User: The target is a DUF982 domain-containing protein from Mesorhizobium: MKGSRPVISLLDFDILSRALTSAIRESPESDSMVQARELVCLYTGKKSADQNLIAALLHASRAQLDVEASKTNRPARID

The starting design is a 90-residue minibinder: PQDILRFIESEAEREKEPGVKRVFTTLANIFISAEKKGKSDYEILSALFFVLNFILNNVEGTPAHKAAPGYKAMKELLPELERRVKELSN

Computed backbone of the complex, before any changes:
Amino acid sequence: MKGSRPVISLLDFDILSRALTSAIRESPESDSMVQARELVCLYTGKKSADQNLIAALLHASRAQLDVEASKTNRPARID
Amino acid sequence: PQDILRFIESEAEREKEPGVKRVFTTLANIFISAEKKGKSDYEILSALFFVLNFILNNVEGTPAHKAAPGYKAMKELLPELERRVKELSN
């Protein structure tokens, strides 16, 4: 298993999480699943992305944005 | 499950290694966000378990990460999350 697919570093995960957070923030109406897949493919140079990685990134980015909304006195988009 | 959040926040505060600190910060964000959305304890802890398990099994830590005190805390937290999720799933 380990030798059959690339292992990403903790730094890579952090970079991807930050990039996805920015993409969702800039385009909140877009499908974040698609955004995550495209970012992972671009970052890894591969034509496909590990679905568990995508799910982990989405959990991290969505949670970060929710917390950020609370800190700025701007609740999650009401409309 | 508030004891889990307190543990996570405590580790995020005290950890000096940026990568490990980021892991605990991420887990705290997931907990807080899910709690605000009214997710069940099962849903919250399952999300934490999923993310932490992925990181520990699929994300390569550097020697510096593995030396950080929080790295051991990450490894200890995973089986506790698993245990709690199983208890809630019956």
């Amino acid at each position: 298993m380990k030798g059959s697919r690339p292992v990403i570093s903790l730094l890579d995960f952090d970079i991807l999480s930050r990039a996805l957070t920015s993409a969702i923030r800039e385009s909140p109406e877009s499908d974040s699943m698609v955004q995550a897949r495209e970012l992972v493919c671009l970052y890894t140079g591969k034509k496909s992305a590990d679905q568990n990685l995508i799910a982990a990134l989405l959990h991290a980015s969505r949670a970060q944005l929710d917390v950020e909304a609370s800190k700025t006195n701007r609740p999650a988009r009401i409309d | 499950p508030q004891d889990i959040l307190r543990f996570i926040e405590s580790e995020a505060e005290r950890e000096k290694e940026p990568g490990v600190k980021r892991v605990f910060t991420t887990l705290a964000n997931i907990f807080i966000s899910a709690e605000k959305k009214g997710k069940s304890d099962y849903e919250i802890l399952s999300a934490l378990f999923f993310v932490l398990n992925f990181i520990l099994n699929n994300v390569e830590g550097t020697p510096a990460h593995k030396a950080a005190p929080g790295y051991k805390a990450m490894k200890e937290l995973l089986p506790e999350l698993e245990r709690r999720v199983k208890e809630l799933s019956n």

Where do they meet?

Expert: Mainly through its helices 2 and 3, the binder covers a helical stretch of the target from N52 to S70. It also reaches the target's V7 to D14 segment. Every structure and binding outcome here is a computational prediction, not a measurement.

User: Binder K36, in helix 2, hydrogen-bonds to target S70. What does K36→M do?

Expert: Predicted binding is improved, and the mutation is kept. Methionine rests against target D66, V67 and S70, so nonpolar packing may be worth more here than the hydrogen bond.

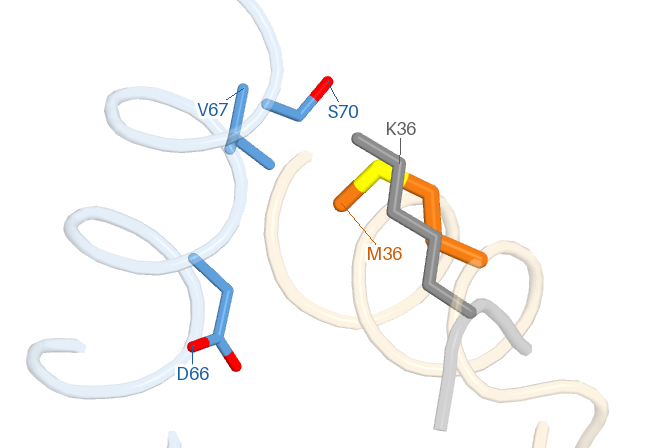
K36→M beside target D66, V67 and S70, with the old side chain gray, the new one orange and target residues blue. Each close-up shows one of several predicted models, with close polar atoms joined by dashes; the text goes by what most predictions agree on, which may be fewer bonds.

User: Its neighbor K37 forms a salt bridge with target D66. What about K37→I?

Expert: This variant is predicted to bind far more weakly than the best design so far. It has no reliable placement on the target, plausibly because isoleucine cannot pair with the aspartate's charge.

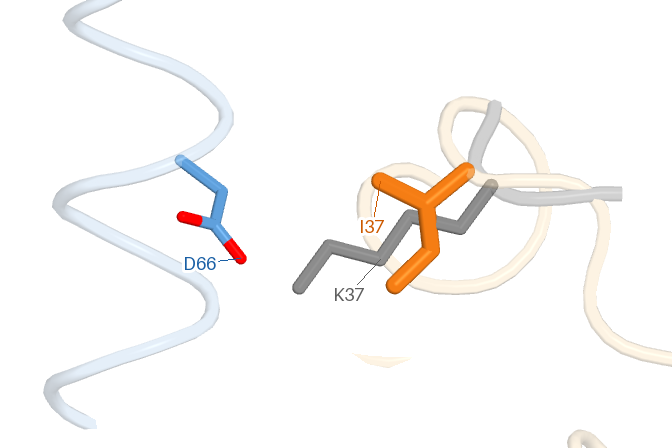
K37→I with target D66.

User: Binder S33, in helix 2, touches target A63 and hydrogen-bonds to D66. How does S33→Q fare?

Expert: Predicted binding is greatly reduced. No trustworthy arrangement emerges, but glutamine may be too long to fit between the helices.

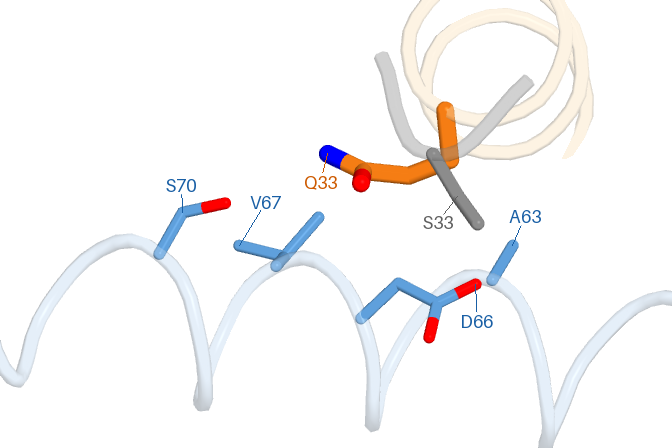
S33→Q with target A63, D66, V67 and S70.

User: In binder helix 3, N58 shares a backbone hydrogen bond with target I8. What follows from N58→Q?

Expert: It is predicted to boost binding and is carried forward. Glutamine only grazes I8, so the contacts do not explain the gain.

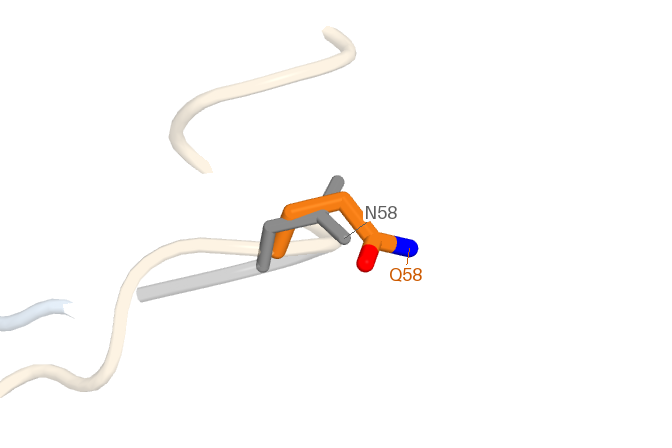
N58→Q in the binder.

User: Binder G19, in helix 2, hardly reaches target L10. And G19→L?

Expert: The variant is predicted to bind much more tightly and becomes the best design so far. Leucine nestles against target L10, L11 and D14, while binder R22 stops packing against D14. The new side chain probably covers hydrophobic surface that glycine leaves bare, and may also steady the helix.

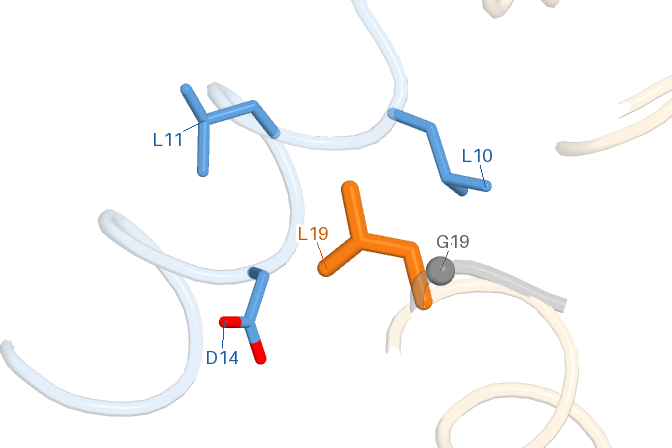
G19→L with target L10, L11 and D14.

User: Binder R22, in helix 2, pairs with target D14 and lies against the like-charged R18. F50, in helix 3, contacts target N52, A55, A56 and H59. What does R22→N/F50→V do?

Expert: Predicted binding is reduced. N22 hydrogen-bonds to D14, V50 only brushes H59, and binder Q58 gains a backbone hydrogen bond to target V7. Lost aromatic packing could be responsible, though this pair alone cannot show that.

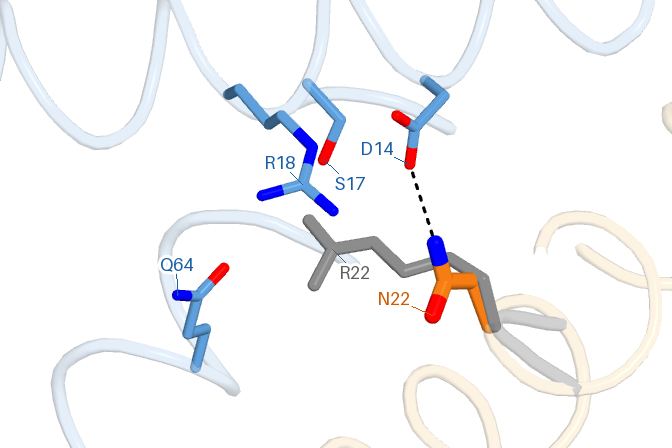
R22→N with target D14, S17, R18 and Q64.

User: Binder N29, in helix 2, meets target A63, Q64 and V67, and K37 pairs with D66. What about N29→I/K37→V?

Expert: Together they are predicted to diminish binding sharply. I29 keeps A63 and Q64 but loses V67, and V37 scarcely reaches D66. Binder I30 gains target A60, while binder R22, I32 and S33 lose some packing. The missing salt bridge is again a suspect, although neither mutation is isolated.

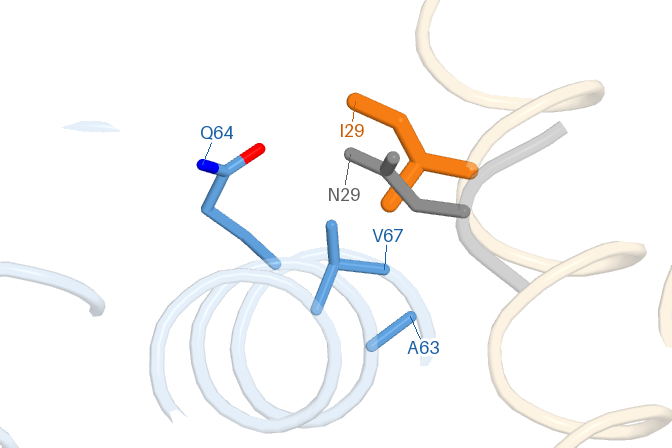
N29→I with target A63, Q64 and V67.

User: What if R22→N comes alone, replacing the arginine beside target D14 and R18?

Expert: Predicted binding is essentially unchanged, and the variant is not adopted. Asparagine hydrogen-bonds to D14, and relief from repulsion by R18 may offset the lost salt bridge. This points to F50→V as the costly half of that earlier pair.

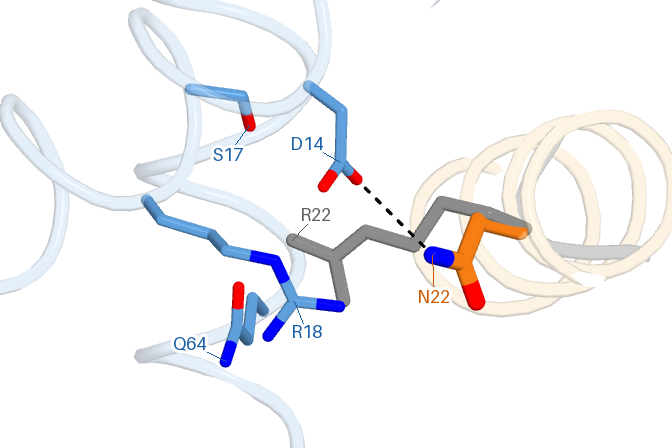
R22→N with target D14, S17, R18 and Q64.

User: And R22→Q, at that same salt bridge?

Expert: Again, predicted binding is about the same, so R22 stays. Glutamine makes only slight contact with target D14, suggesting that the arginine's interactions bring little net benefit.

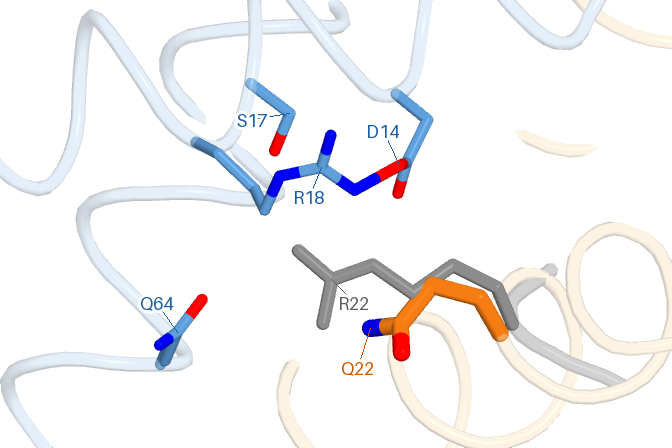
R22→Q with target D14, S17, R18 and Q64.

User: Back at binder S33, against target A63 and D66, what does S33→N do?

Expert: It is predicted to bind far more weakly. Asparagine touches both residues but loses the hydrogen bond to D66, and target V67 packs against binder M36 and no longer N29. Extra bulk may be disturbing the fit.

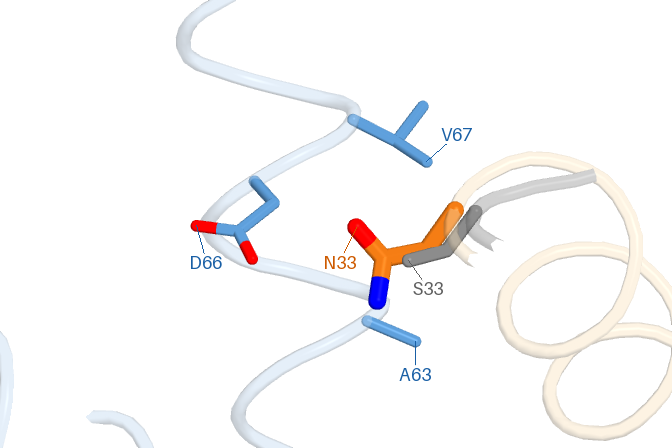
S33→N with target A63, D66 and V67.

User: Binder I30, in helix 2, touches target H59 and A63, a turn from where S33 meets A63 and D66. How does I30→T/S33→M fare?

Expert: Predicted binding is greatly reduced, with no dependable bound structure. Crowding at position 33 would fit the pattern, but the smaller, more polar threonine could also contribute.

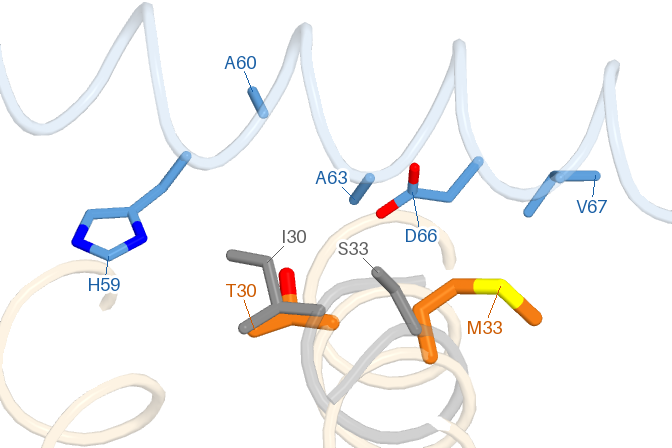
I30→T/S33→M with target H59, A60, A63, D66 and V67.

User: Binder I32, also in helix 2, leans on target V67. What about I32→L?

Expert: Predicted binding holds about level, and I32 is retained. Leucine barely reaches V67, but binder M36 packs against that valine, perhaps compensating.

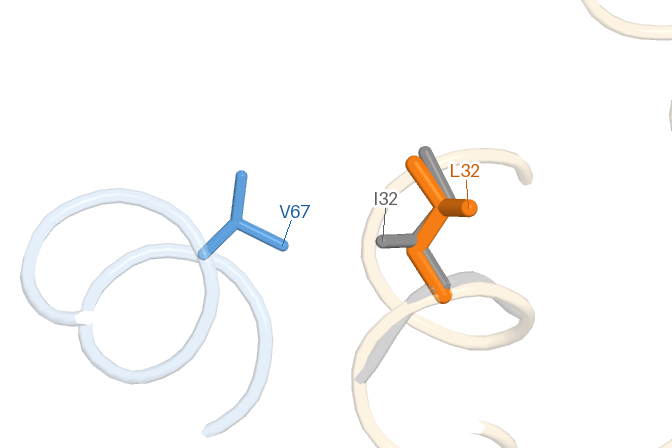
I32→L with target V67.

User: Binder F50 spans target N52, A55, A56 and H59. What happens with F50→P?

Expert: The mutation is predicted to diminish binding severely. Proline makes no consistent contact with the target. It removes the aromatic surface and, lacking a backbone NH, may also distort helix 3.

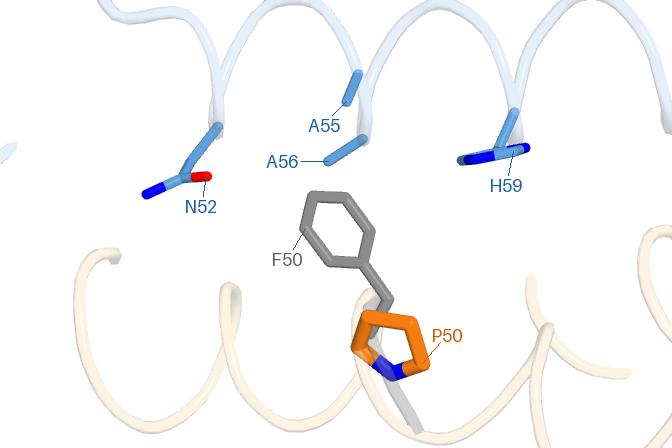
F50→P with target N52, A55, A56 and H59.

User: Binder I30 contacts target H59 and A63, and V51 in helix 3 also touches H59. And I30→M/V51→I?

Expert: This variant is predicted to bind much more weakly. M30 keeps the same partners, while I51 shifts to target A56. The surface may demand a precise shape, but the contacts do not clearly explain so large a loss or single out either mutation.

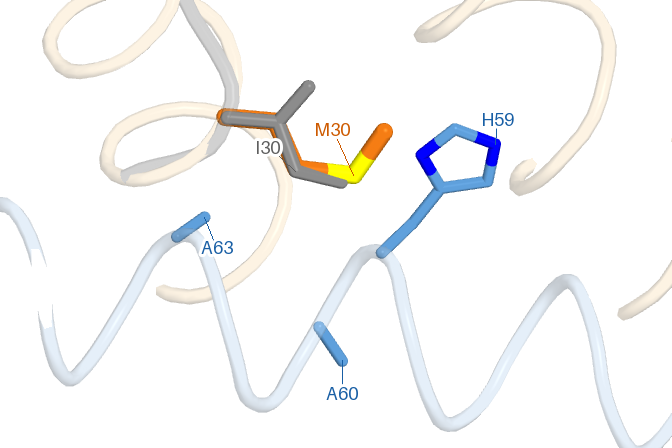
I30→M with target H59, A60 and A63.

User: Binder H65, in helix 4, rests on target L10, and R22 pairs with D14. What does R22→N/H65→Q do?

Expert: Predicted binding is improved, and both mutations are kept. N22 hydrogen-bonds to D14, and Q65 still rests on L10. Since R22→N alone is neutral, the gain likely comes from H65→Q, by itself or in combination, though no new contact at that position explains it.

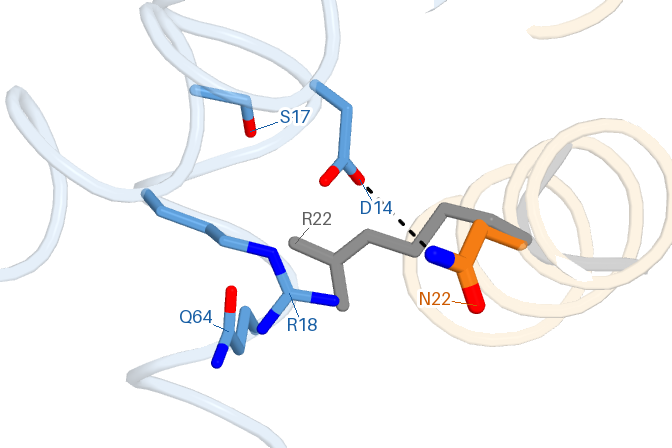
R22→N with target D14, S17, R18 and Q64.

User: Binder S33 still touches target A63 and hydrogen-bonds to D66. What about S33→A?

Expert: Predicted binding is roughly unchanged, so serine stays. Alanine fits against A63 and D66 without the hydrogen bond, suggesting that small size matters more here than the hydroxyl.

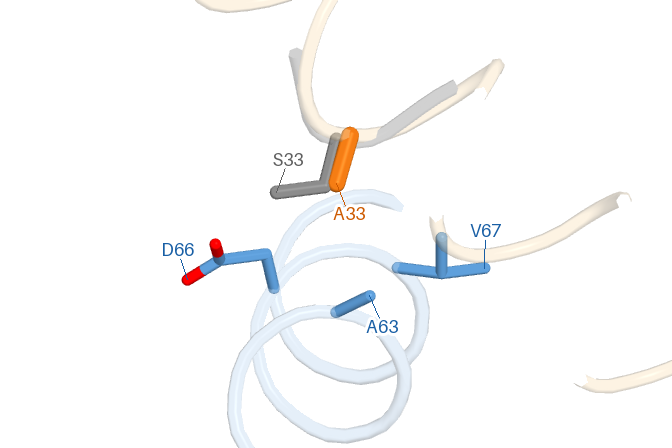
S33→A with target A63, D66 and V67.

User: Which design is best overall?

Expert: The one carrying G19→L/R22→N/K36→M/N58→Q/H65→Q. It is predicted to bind far more tightly than the starting design, with a confidently modelled interface.

Its sequence is: PQDILRFIESEAEREKEPLVKNVFTTLANIFISAEMKGKSDYEILSALFFVLNFILNQVEGTPAQKAAPGYKAMKELLPELERRVKELSN

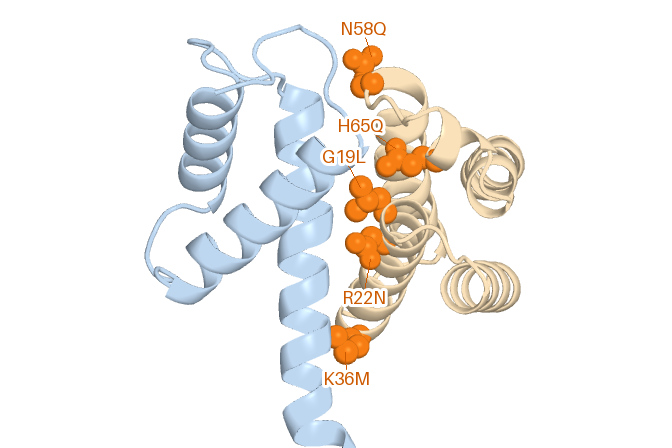
The final complex, with the target pale blue, the binder pale orange and side chains that differ from the start as orange spheres.

User: What does this target want from a binder?

Expert: The predictions favor hydrophobic cover on two patches. Binder L19, the source of the largest gain, covers target L10 and L11. Aromatic F50 lies over target N52 to H59, with I30 and V51 also meeting H59. Binder F54 and V59 add packing, and E60 makes backbone hydrogen bonds to target I8 and L10, though no variant tests those three.

Around target D66, the predictions favor a small serine or alanine at binder position 33, methionine at 36 and a positive lysine at 37. Glutamine is favored at 58 and, alongside N22, at 65, for unclear reasons. Position 22 accepts arginine, asparagine or glutamine, and 32 accepts isoleucine or leucine. The predictions weigh against larger side chains at 33, nonpolar replacements for K37, valine or proline at 50, and reshaping 30 and 51 together.